# Binder workshop: swaps against futalosine hydrolase

The target is futalosine hydrolase from Chitinophaga. Every structure and every binding outcome below is computed, with outcomes read from interface scores on predicted structures, and none is measured.

Target sequence: MKLLVAAATEAEIQPTIAWLKESGRTDVETIITGIGLFSAAFALGKRLAAGDRPALVLQAGIAGTFDRNVKLGDALLVEKEYFGDLGAEDNGVFRDLFSIGLWKHDMHPFTNNYLLNPFDRVPPSLAQLPRASAVSVNTVSGEAATIAQLEQQYAPTLESMEGAALHYACLMENVPFLQLRTVSNYVEQRDKSKWDIKSAVIRLNTLLRDTINEWNNER

Starting binder, the first baseline: GDDDDDEEEVAELQIEEKIVEAELEQIYDEYVEPLAELVMVRFRIEWTADEEEREELREEAEALSALVDELRARLEEVAQRLRRLRRERARLQ

In silico complex, binder last:
Amino acid sequence: MKLLVAAATEAEIQPTIAWLKESGRTDVETIITGIGLFSAAFALGKRLAAGDRPALVLQAGIAGTFDRNVKLGDALLVEKEYFGDLGAEDNGVFRDLFSIGLWKHDMHPFTNNYLLNPFDRVPPSLAQLPRASAVSVNTVSGEAATIAQLEQQYAPTLESMEGAALHYACLMENVPFLQLRTVSNYVEQRDKSKWDIKSAVIRLNTLLRDTINEWNNER
Amino acid sequence: GDDDDDEEEVAELQIEEKIVEAELEQIYDEYVEPLAELVMVRFRIEWTADEEEREELREEAEALSALVDELRARLEEVAQRLRRLRRERARLQ
Repeated sequence: MKLLVAAATEAEIQPTIAWLKESGRTDVETIITGIGLFSAAFALGKRLAAGDRPALVLQAGIAGTFDRNVKLGDALLVEKEYFGDLGAEDNGVFRDLFSIGLWKHDMHPFTNNYLLNPFDRVPPSLAQLPRASAVSVNTVSGEAATIAQLEQQYAPTLESMEGAALHYACLMENVPFLQLRTVSNYVEQRDKSKWDIKSAVIRLNTLLRDTINEWNNER
Repeated sequence: GDDDDDEEEVAELQIEEKIVEAELEQIYDEYVEPLAELVMVRFRIEWTADEEEREELREEAEALSALVDELRARLEEVAQRLRRLRRERARLQ
């Protein structure tokens, strides 16, 4: 069975890429999609249409959190995804495409107007990770009003720039998937000095090694 | 005889493979941390406004990059050794 590991940037999974390059394995593939919903959707759509379908797509990356009970470096699996800034501004209030009627309620592949991961396949190394909801944005949230609006509308735990694209592509192609995120920062106004990219990247690549080592039980 | 010699050689290769596998895991653990730190330092270089601080970060990134390159080369060497052992064992089986 083939595992496809997807990341927005090489930097996030460089230790895993080095590990795989030297392993000689043919059952684990990596893809660097680029940053953002547009790049991720294109790269994943193209790869999934190519015919050698993976048994699982595992998106790996760092993310911000709205939840102060989540610690920097924590790892979570994303269950629900929303497009946080795909819509229109109406009298200073953001309205998504469902709200303005350009998308029909629960149109495929949405469930309750979000992109649900059914968790059809979860490797043992990831099975005990907490589940979270997430919002995907094209502009990382830095203003208090924007942050409050996302919290009010979606009550997300996490924010990323690619997660909804993974969910959309894999649901449209009927491929099992996971979005693995390690937390690098709190979503807050204008203080990047408190980001802990190091802890997030270490945890991410440690989990990836464990998952890869158990994949297909081959040694 | 010949069959007994092959069985002993396979067993010896399997033991050596496990030793090399453990070394590979240790090098990976040593590699992940400085690489993650390098990613963070490079991120900070991009948003730091103070030129003196930015230059200190560049020096740190250079030192980390050198360490990462050394560890990557070591990882490649040990992984290549493991692949050779596995090919030899497969040839005998």

## 1. L24W/V32Y/A36V/M40Q

Problem: All four positions lie on the binder's helix 1. Leu24 packs on the target's Trp19, Val32 on Pro15 and Ile202, Ala36 on Lys198, Val201 and Ile202, and Met40 on Ile197 and Lys198. Quick sanity check on L24W/V32Y/A36V/M40Q: gain, loss, or wash?

Solution: Loss, and a large one by prediction. The baseline stays as it was. The model settles on no reliable placement for this mutant, so there are no new contacts to read. Three of the swaps add bulk, which may crowd the interface, but the four can't be separated.

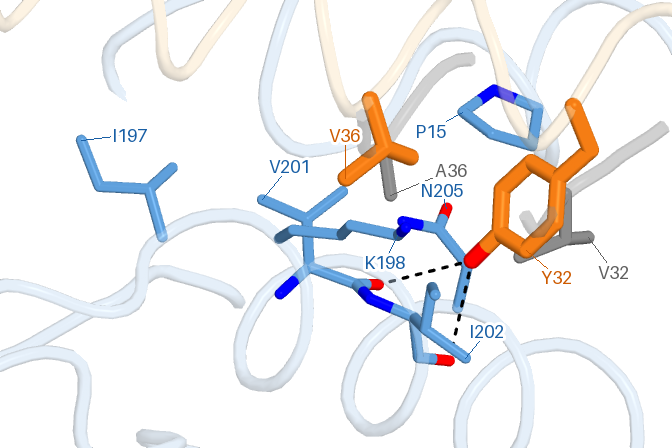
Close-up of V32Y and A36V near the target's Pro15, Lys198, Val201 and Ile202, with the old side chains in gray, the new ones in orange and the target's residues in blue. Only one of the repeated predictions is pictured each time, with dashes for its possible hydrogen bonds; a bond that most other predictions lack is treated as absent in the text.

## 2. R83H/R86W

Problem: Both arginines sit on helix 2 of the binder. Arg83 forms a salt bridge with the target's Glu22 and hydrogen-bonds to that residue's backbone. Arg86 makes only slight contact with Ser23. What happens to binding if we go with R83H/R86W?

Solution: Nothing really; predicted binding is roughly unchanged, and the baseline stays. His83 keeps the hydrogen bond to the backbone of Glu22 but not the salt bridge, and Trp86 still only grazes Ser23. The surviving hydrogen bond may be enough to hold this edge.

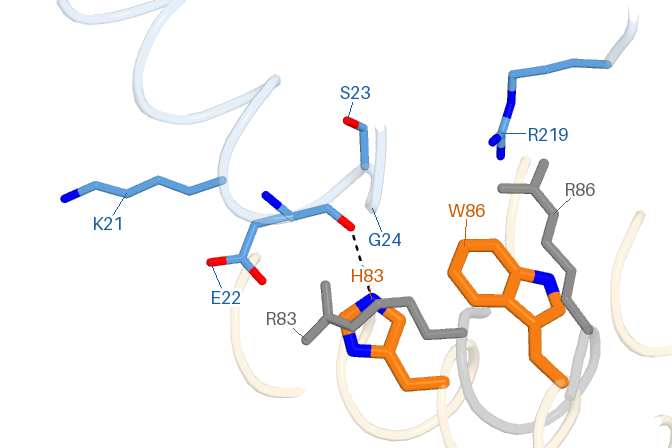
Close-up of R83H and R86W beside the target's Glu22, Ser23 and Gly24.

## 3. E33D

Problem: Glu33, on helix 1, forms a salt bridge with the target's Lys198 and packs on Lys198 and Ile202. Asp carries the same charge on a shorter side chain. What does E33D do to binding?

Solution: It weakens predicted binding, and the baseline stays. Asp33 keeps the salt bridge and still packs on Ile202, but it no longer packs on Lys198. The likely cause is size: the shorter side chain covers less of the target.

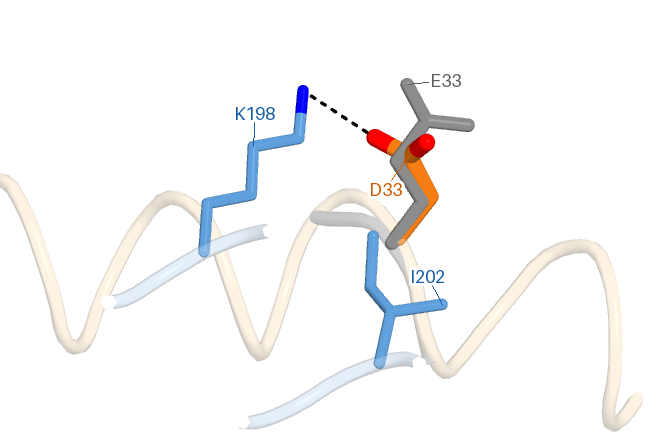
Close-up of E33D beside the target's Lys198 and Ile202.

## 4. E37K

Problem: Glu37 lies one helical turn after Glu33. It too packs on the target's Lys198 and forms a salt bridge with it. Explain whether the E37K mutant gains or loses affinity for the target compared with the baseline.

Solution: It loses affinity, by prediction, and the baseline stays. Lys37 still packs on Lys198, but the salt bridge is gone. Two positive charges now sit close together, which probably accounts for the loss.

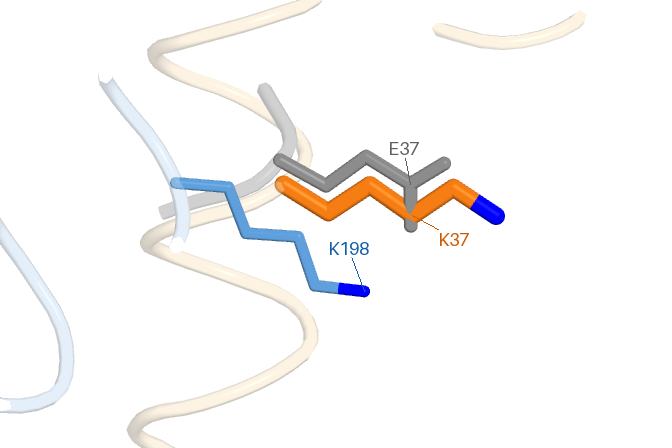
Close-up of E37K beside the target's Lys198.

## 5. Y28H/A36S

Problem: Tyr28, on helix 1, packs on the target's Pro15, Trp19 and Arg209 and hydrogen-bonds to the backbone of Asn205. Ala36 packs on Lys198, Val201 and Ile202. I need a binder at least as good as the baseline. Does the Y28H/A36S mutant clear that bar?

Solution: No, it is predicted to fall far short, and the baseline stays. The model gives no trustworthy placement, so the new contacts are unknown. His is smaller and more polar than Tyr, which may suit Pro15 and Trp19 less well, though A36S could share the blame.

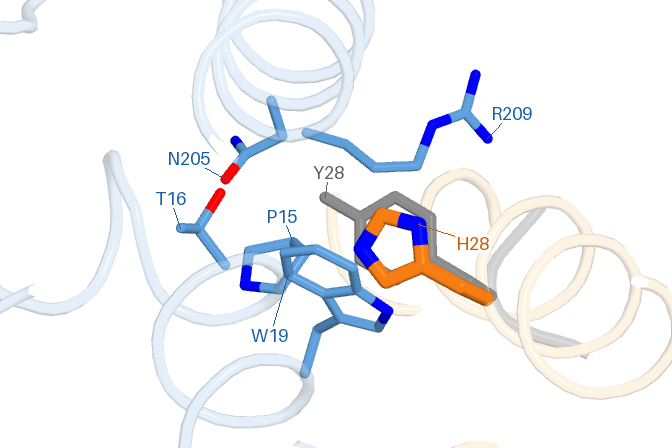
Close-up of Y28H near the target's Pro15, Trp19, Asn205 and Arg209.

## 6. E25Q/V39M

Problem: On helix 1, Glu25 packs on the target's Trp19, forms a salt bridge with Arg209 and hydrogen-bonds to Asn213. Val39 packs on Ala11. Quick sanity check on E25Q/V39M: gain, loss, or wash?

Solution: Loss, again a large one in the predictions, so the baseline stays. Gln25 packs on Arg209 and hydrogen-bonds to it, but gives up Trp19 and Asn213. Met39 reaches more of the target, packing on Ala11, Ile197 and Val201, while the binder's Met40 loses its packing on Lys198. The longer Met39 may crowd its neighbors, but the pair leaves this unproven.

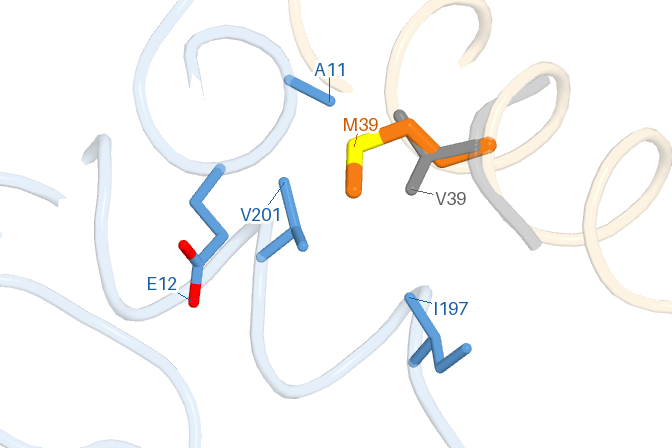
Close-up of V39M beside the target's Ala11, Ile197 and Val201.

## 7. Y28F/E33K

Problem: Tyr28 packs on the target's Pro15, Trp19 and Arg209 and hydrogen-bonds to the backbone of Asn205. Glu33 packs on Lys198 and Ile202 and forms a salt bridge with Lys198. What happens to binding if we go with Y28F/E33K?

Solution: Very little; it is predicted to hold about level, and the baseline stays. Phe28 keeps all three packing partners and adds Asn205, without the hydrogen bond. Lys33 packs on Ile202 alone. Keeping the aromatic ring probably helps, but the contacts don't explain why losing the salt bridge at 33 costs so little here.

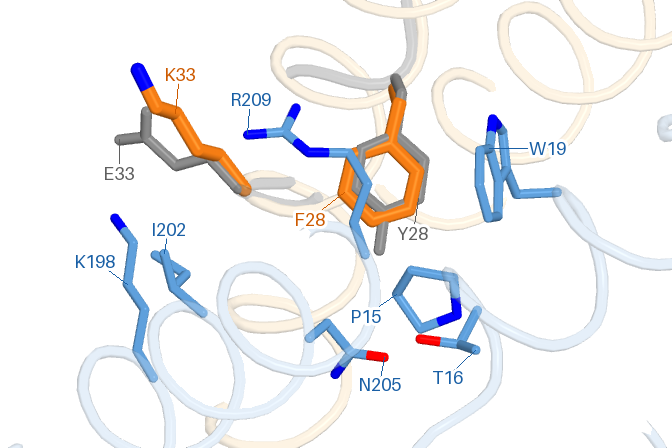
Close-up of Y28F and E33K near the target's Pro15, Trp19, Lys198, Ile202, Asn205 and Arg209.

## 8. E25N/A36G

Problem: Glu25 packs on the target's Trp19, pairs with Arg209 in a salt bridge and hydrogen-bonds to Asn213. Ala36 packs on Lys198, Val201 and Ile202. Both are on helix 1. What does E25N/A36G do to binding?

Solution: It strengthens predicted binding, and both swaps carry forward into a new baseline. Asn25 has only light contact with Arg209 and Asn213, and Gly36 only light contact with Lys198 and Val201. Elsewhere, Tyr28 trades packing on Trp19 for packing on Asn205, and the binder's Arg72 and Glu76 now pack on Ala18. These contacts don't clearly explain the gain. Gly may relieve crowding at 36, but neither swap can claim the credit.

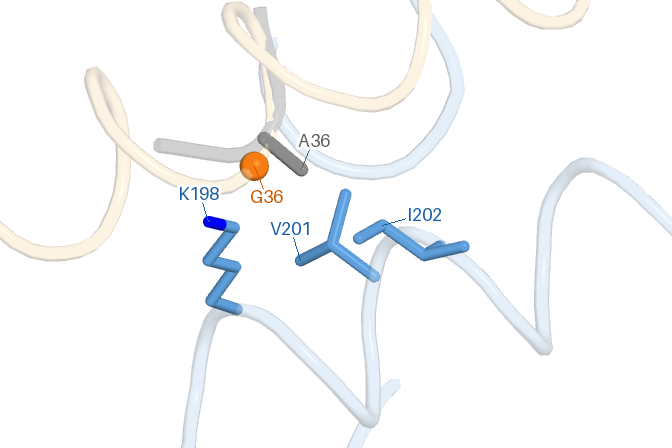
Close-up of A36G beside the target's Lys198, Val201 and Ile202.

## 9. Y28K/V32E/M40L/R83N

Problem: In the new baseline, Tyr28 packs on the target's Pro15, Asn205 and Arg209 and hydrogen-bonds to the backbone of Asn205. Val32 packs on Pro15, Ile202 and Asn205, and Met40 on Ile197. On helix 2, Arg83 packs on Ser23 and Gly24. Explain whether the Y28K/V32E/M40L/R83N mutant gains or loses affinity for the target compared with the baseline.

Solution: It loses a great deal of affinity, by prediction, and the baseline stays. No dependable pose emerges, so no new contacts can be described. Lys28 would bring a positive charge toward Arg209, a plausible problem, but four swaps came together.

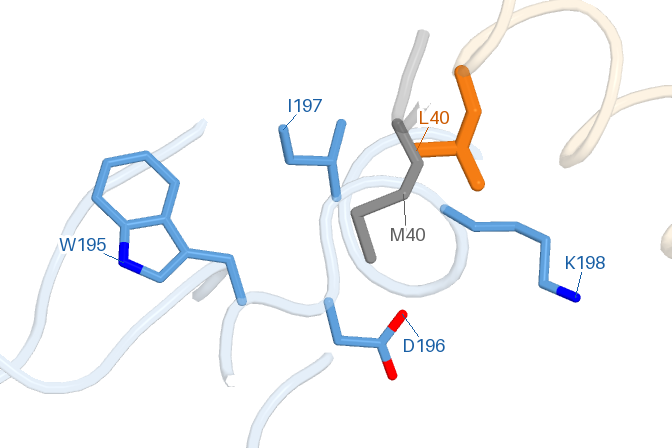
Close-up of M40L near the target's Trp195, Asp196, Ile197 and Lys198.

## 10. M40Q/F43K/V68I/R86K

Problem: On helix 1, Met40 packs on the target's Ile197, and Phe43 on Lys192, Trp195 and Ile197. On helix 2, Val68 makes slight contact with Gln14, and Arg86 has no steady contact. I need a binder at least as good as the baseline. Does the M40Q/F43K/V68I/R86K mutant clear that bar?

Solution: Yes, it is predicted to match it, though not to beat it, so the baseline stays. Gln40 hydrogen-bonds to the backbone of Trp195, Ile197 and Lys198 and packs on Asp196, Ile197 and Lys198. Lys43 keeps only Ile197, and positions 68 and 86 have no steady contact. Gains at 40 may be offset by the lost aromatic ring at 43.

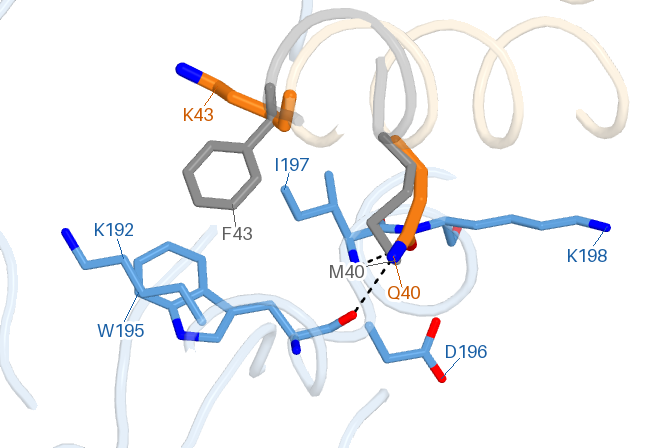
Close-up of M40Q and F43K near the target's Lys192, Trp195, Asp196, Ile197 and Lys198.

## 11. L24R/V68Q/R83A/R86A

Problem: Leu24, on helix 1, packs on the target's Trp19. On helix 2, Val68 touches Gln14 lightly, Arg83 packs on Ser23 and Gly24, and Arg86 has no steady contact. Quick sanity check on L24R/V68Q/R83A/R86A: gain, loss, or wash?

Solution: Loss, and the predicted drop is large. The baseline stays. Arg24 still packs on Trp19 and Gln68 now packs on Gln14, but Ala83 touches nothing steadily, and neither does Ala86. The binder's Tyr31 and Val32 also lose their packing on Pro15. Ala83 is probably too short to reach Ser23 and Gly24, though that need not be the whole story.

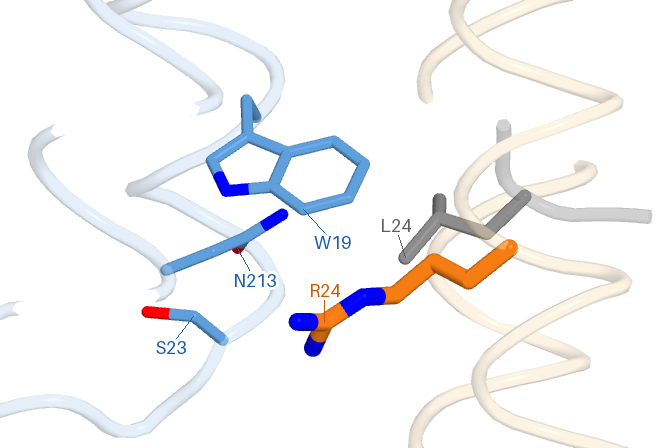
Close-up of L24R near the target's Trp19, Ser23 and Asn213.

## 12. G36S/R72H

Problem: Gly36, on helix 1, only brushes the target's Lys198 and Val201. Arg72, on helix 2, packs on Ala18. What happens to binding if we go with G36S/R72H?

Solution: Binding gets much weaker, by prediction, and the baseline stays. Ser36 packs on Val201 and Ile202, while His72 makes only slight contact with Ala18 and Glu22. Nearby, the binder's Val39 loses Ile197 and Phe43 loses Trp195. Ser is larger than Gly, so it may push on its surroundings, but R72H could contribute too.

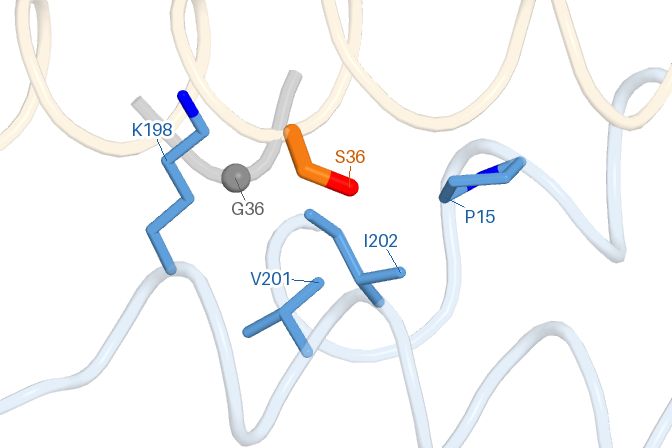
Close-up of G36S near the target's Pro15, Lys198, Val201 and Ile202.

## 13. M40Q

Problem: Met40, on helix 1, packs on the target's Ile197. This time the swap to Gln is made by itself. What does M40Q do to binding?

Solution: It strengthens predicted binding, and Gln40 joins the baseline. The new side chain hydrogen-bonds to the backbone of Trp195, Ile197 and Lys198 and packs on Ile197 and Lys198. A polar side chain likely suits this exposed backbone better than Met does. As a single swap, it earns the credit itself.

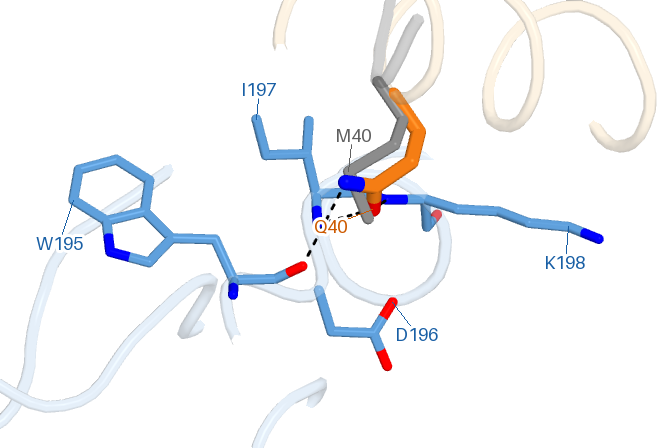
Close-up of M40Q beside the target's Trp195, Asp196, Ile197 and Lys198.

## 14. E21W/D29N/V39Y/R83Y

Problem: On helix 1, Glu21 has no steady contact, Asp29 forms a salt bridge with the target's Arg209, and Val39 packs on Ile197. On helix 2, Arg83 packs on Ser23 and Gly24. Explain whether the E21W/D29N/V39Y/R83Y mutant gains or loses affinity for the target compared with the baseline.

Solution: It loses affinity, with a large predicted drop, and the baseline stays. The model finds no convincing pose, so the new contacts are unknown. Asn29 has no charge to pair with Arg209, which may hurt, but the other three swaps are equally open to suspicion.

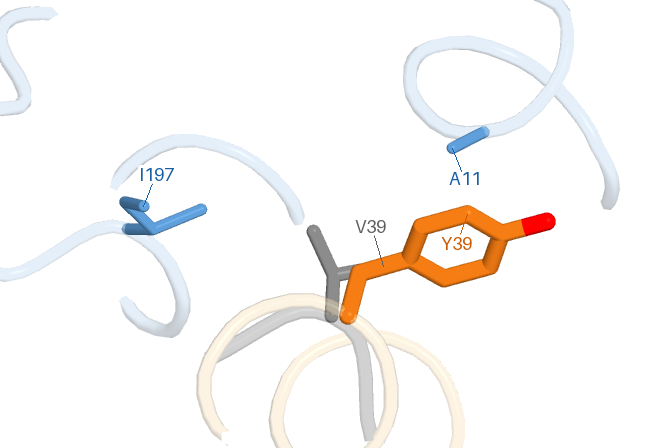
Close-up of V39Y near the target's Ala11 and Ile197, with the variant laid onto the earlier design's pose.

## 15. R83K

Problem: Arg83, on helix 2, packs on the target's Ser23 and Gly24. Lys is also long and positively charged. I need a binder at least as good as the baseline. Does the R83K mutant clear that bar?

Solution: Yes, it is predicted to match it, but with no gain the baseline keeps Arg83. Lys83 packs on the same two residues. Similar length and the same charge probably make the two interchangeable here.

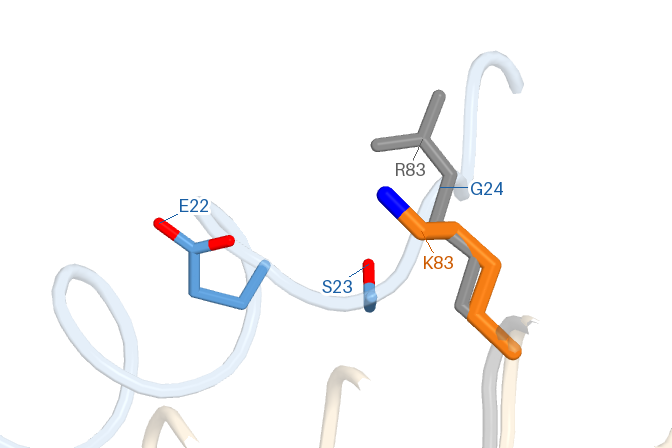
Close-up of R83K beside the target's Glu22, Ser23 and Gly24.

## 16. D29E/E33N/F43Y/R83K

Problem: On helix 1, Asp29 forms a salt bridge with the target's Arg209, Glu33 forms one with Lys198, and Phe43 packs on Lys192, Trp195 and Ile197. On helix 2, Arg83 packs on Ser23 and Gly24. Quick sanity check on D29E/E33N/F43Y/R83K: gain, loss, or wash?

Solution: Loss, by prediction, and the baseline stays. Glu29 keeps the salt bridge and also packs on Arg209. Asn33 has only light contact with Lys198 and Ile202, Tyr43 loses Lys192, and Lys83 keeps its contacts. R83K is neutral alone, so suspicion falls on the others. Asn33's missing charge is one candidate, although E33K was tolerated alongside Y28F.

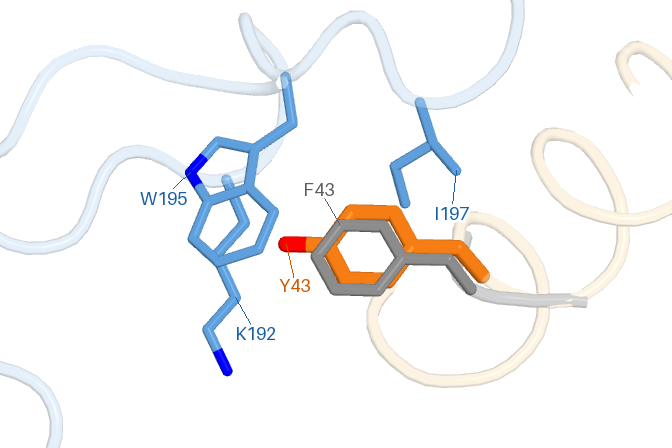
Close-up of F43Y beside the target's Lys192, Trp195 and Ile197.

## 17. Y28M/L35F/E37K/R72W

Problem: On helix 1, Tyr28 packs on the target's Pro15, Trp19, Asn205 and Arg209 and hydrogen-bonds to the backbone of Asn205. Leu35 packs on Gln14 and Pro15, and Glu37 packs on Lys198 and forms a salt bridge with it. On helix 2, Arg72 packs on Ala18. What happens to binding if we go with Y28M/L35F/E37K/R72W?

Solution: Binding is predicted to get much weaker, and the baseline stays. Met28 loses Asn205 altogether. Phe35 adds packing on Ala11 and Val201, Lys37 keeps its packing but not its salt bridge, and Trp72 still packs on Ala18. E37K weakens an earlier baseline by itself, so like charges at Lys198 probably contribute here, in a share the group can't reveal.

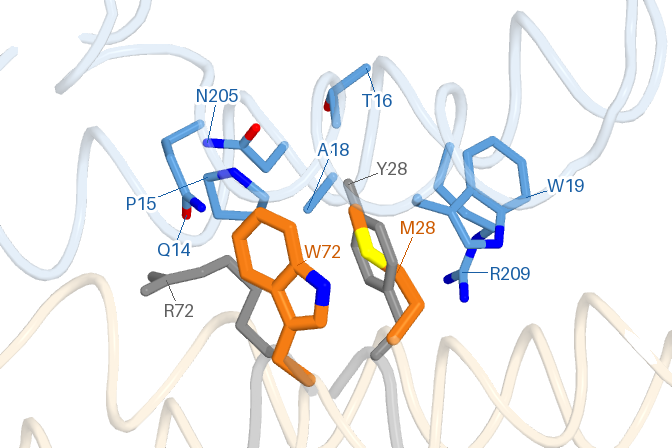
Close-up of Y28M and R72W near the target's Pro15, Ala18, Trp19, Asn205 and Arg209.

## 18. W47N/E76Q/Q80R/A90W

Problem: Trp47, near the end of helix 1, packs on the target's Lys192. On helix 2, Glu76 packs on Ala18 and Glu22, with its negative charge close to that of Glu22. Gln80 touches Glu22 lightly, and Ala90 has no steady contact. What does W47N/E76Q/Q80R/A90W do to binding?

Solution: It strengthens predicted binding, and all four swaps carry forward. Asn47 still packs on Lys192. Gln76 keeps its packing and hydrogen-bonds to the backbone of Ala18. Arg80 packs on Glu22 and forms a salt bridge with it, while Trp90 touches nothing steadily. Better charge matching around Glu22 is the likeliest reason, but the credit belongs to the group.

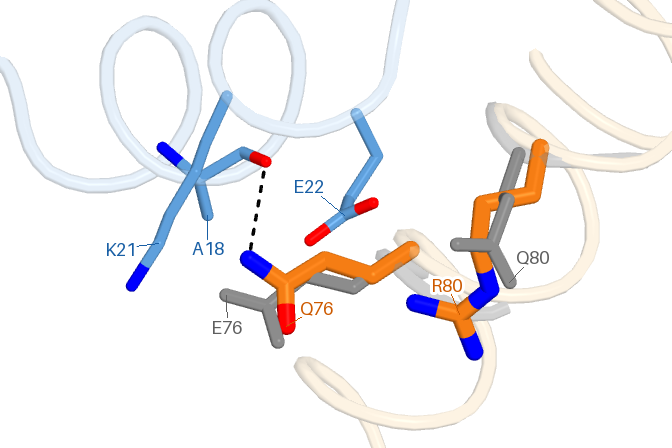
Close-up of E76Q and Q80R near the target's Ala18, Lys21 and Glu22.

## The overall best

The last mutant is the overall best. It carries E25N/A36G/M40Q/W47N/E76Q/Q80R/A90W, and its predicted binding is far stronger than the starting design's.

Final binder: GDDDDDEEEVAELQIEEKIVEAELNQIYDEYVEPLGELVQVRFRIENTADEEEREELREEAEALSALVDELRARLQEVARRLRRLRRERWRLQ

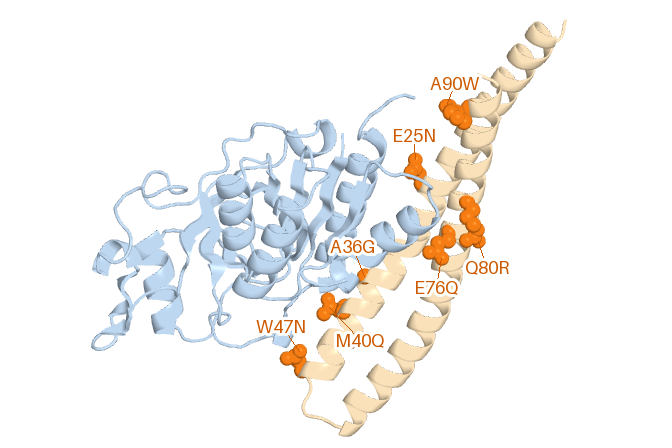
The whole final complex, with the target in pale blue, the binder in pale orange, and the side chains that differ from the start shown as orange spheres.

## What this target wants from a binder

The predictions favor a helix 1 that carries most of the interface, with helix 2 covering the target's Ala18 to Gly24.

At position 28, they favor an aromatic side chain against Pro15, Trp19 and Arg209. Tyr serves and Phe seems tolerated, while His, Lys and Met appear only in mutants that do much worse, always with other swaps.

Near Lys198, keep Glu37: reversing its charge costs binding on its own. Glu33 beats the shorter Asp, but the wash with Y28F/E33K leaves its charge less certain. Asp29 pairs with Arg209, and the mutants that change it do worse, though never alone.

Position 40 gives the clearest lesson. Gln, which can hydrogen-bond to the backbone of Trp195, Ile197 and Lys198, beats Met as a single swap. It can't rescue a poor combination, however. Phe43 is a sensible aromatic partner for Trp195, on less direct evidence.

Keep position 36 small. Gly is in the best design, while Ser and Val appear only in mutants that do much worse. Leu24, Val32 and Val39 are best left alone, since every group that changes them fares far worse.

On helix 2, avoid negative charge near Glu22. Gln76 and Arg80 fit there, though their gain is shared with two other swaps. Position 83 accepts Lys in place of Arg, but Ala loses the contact with Ser23 and Gly24.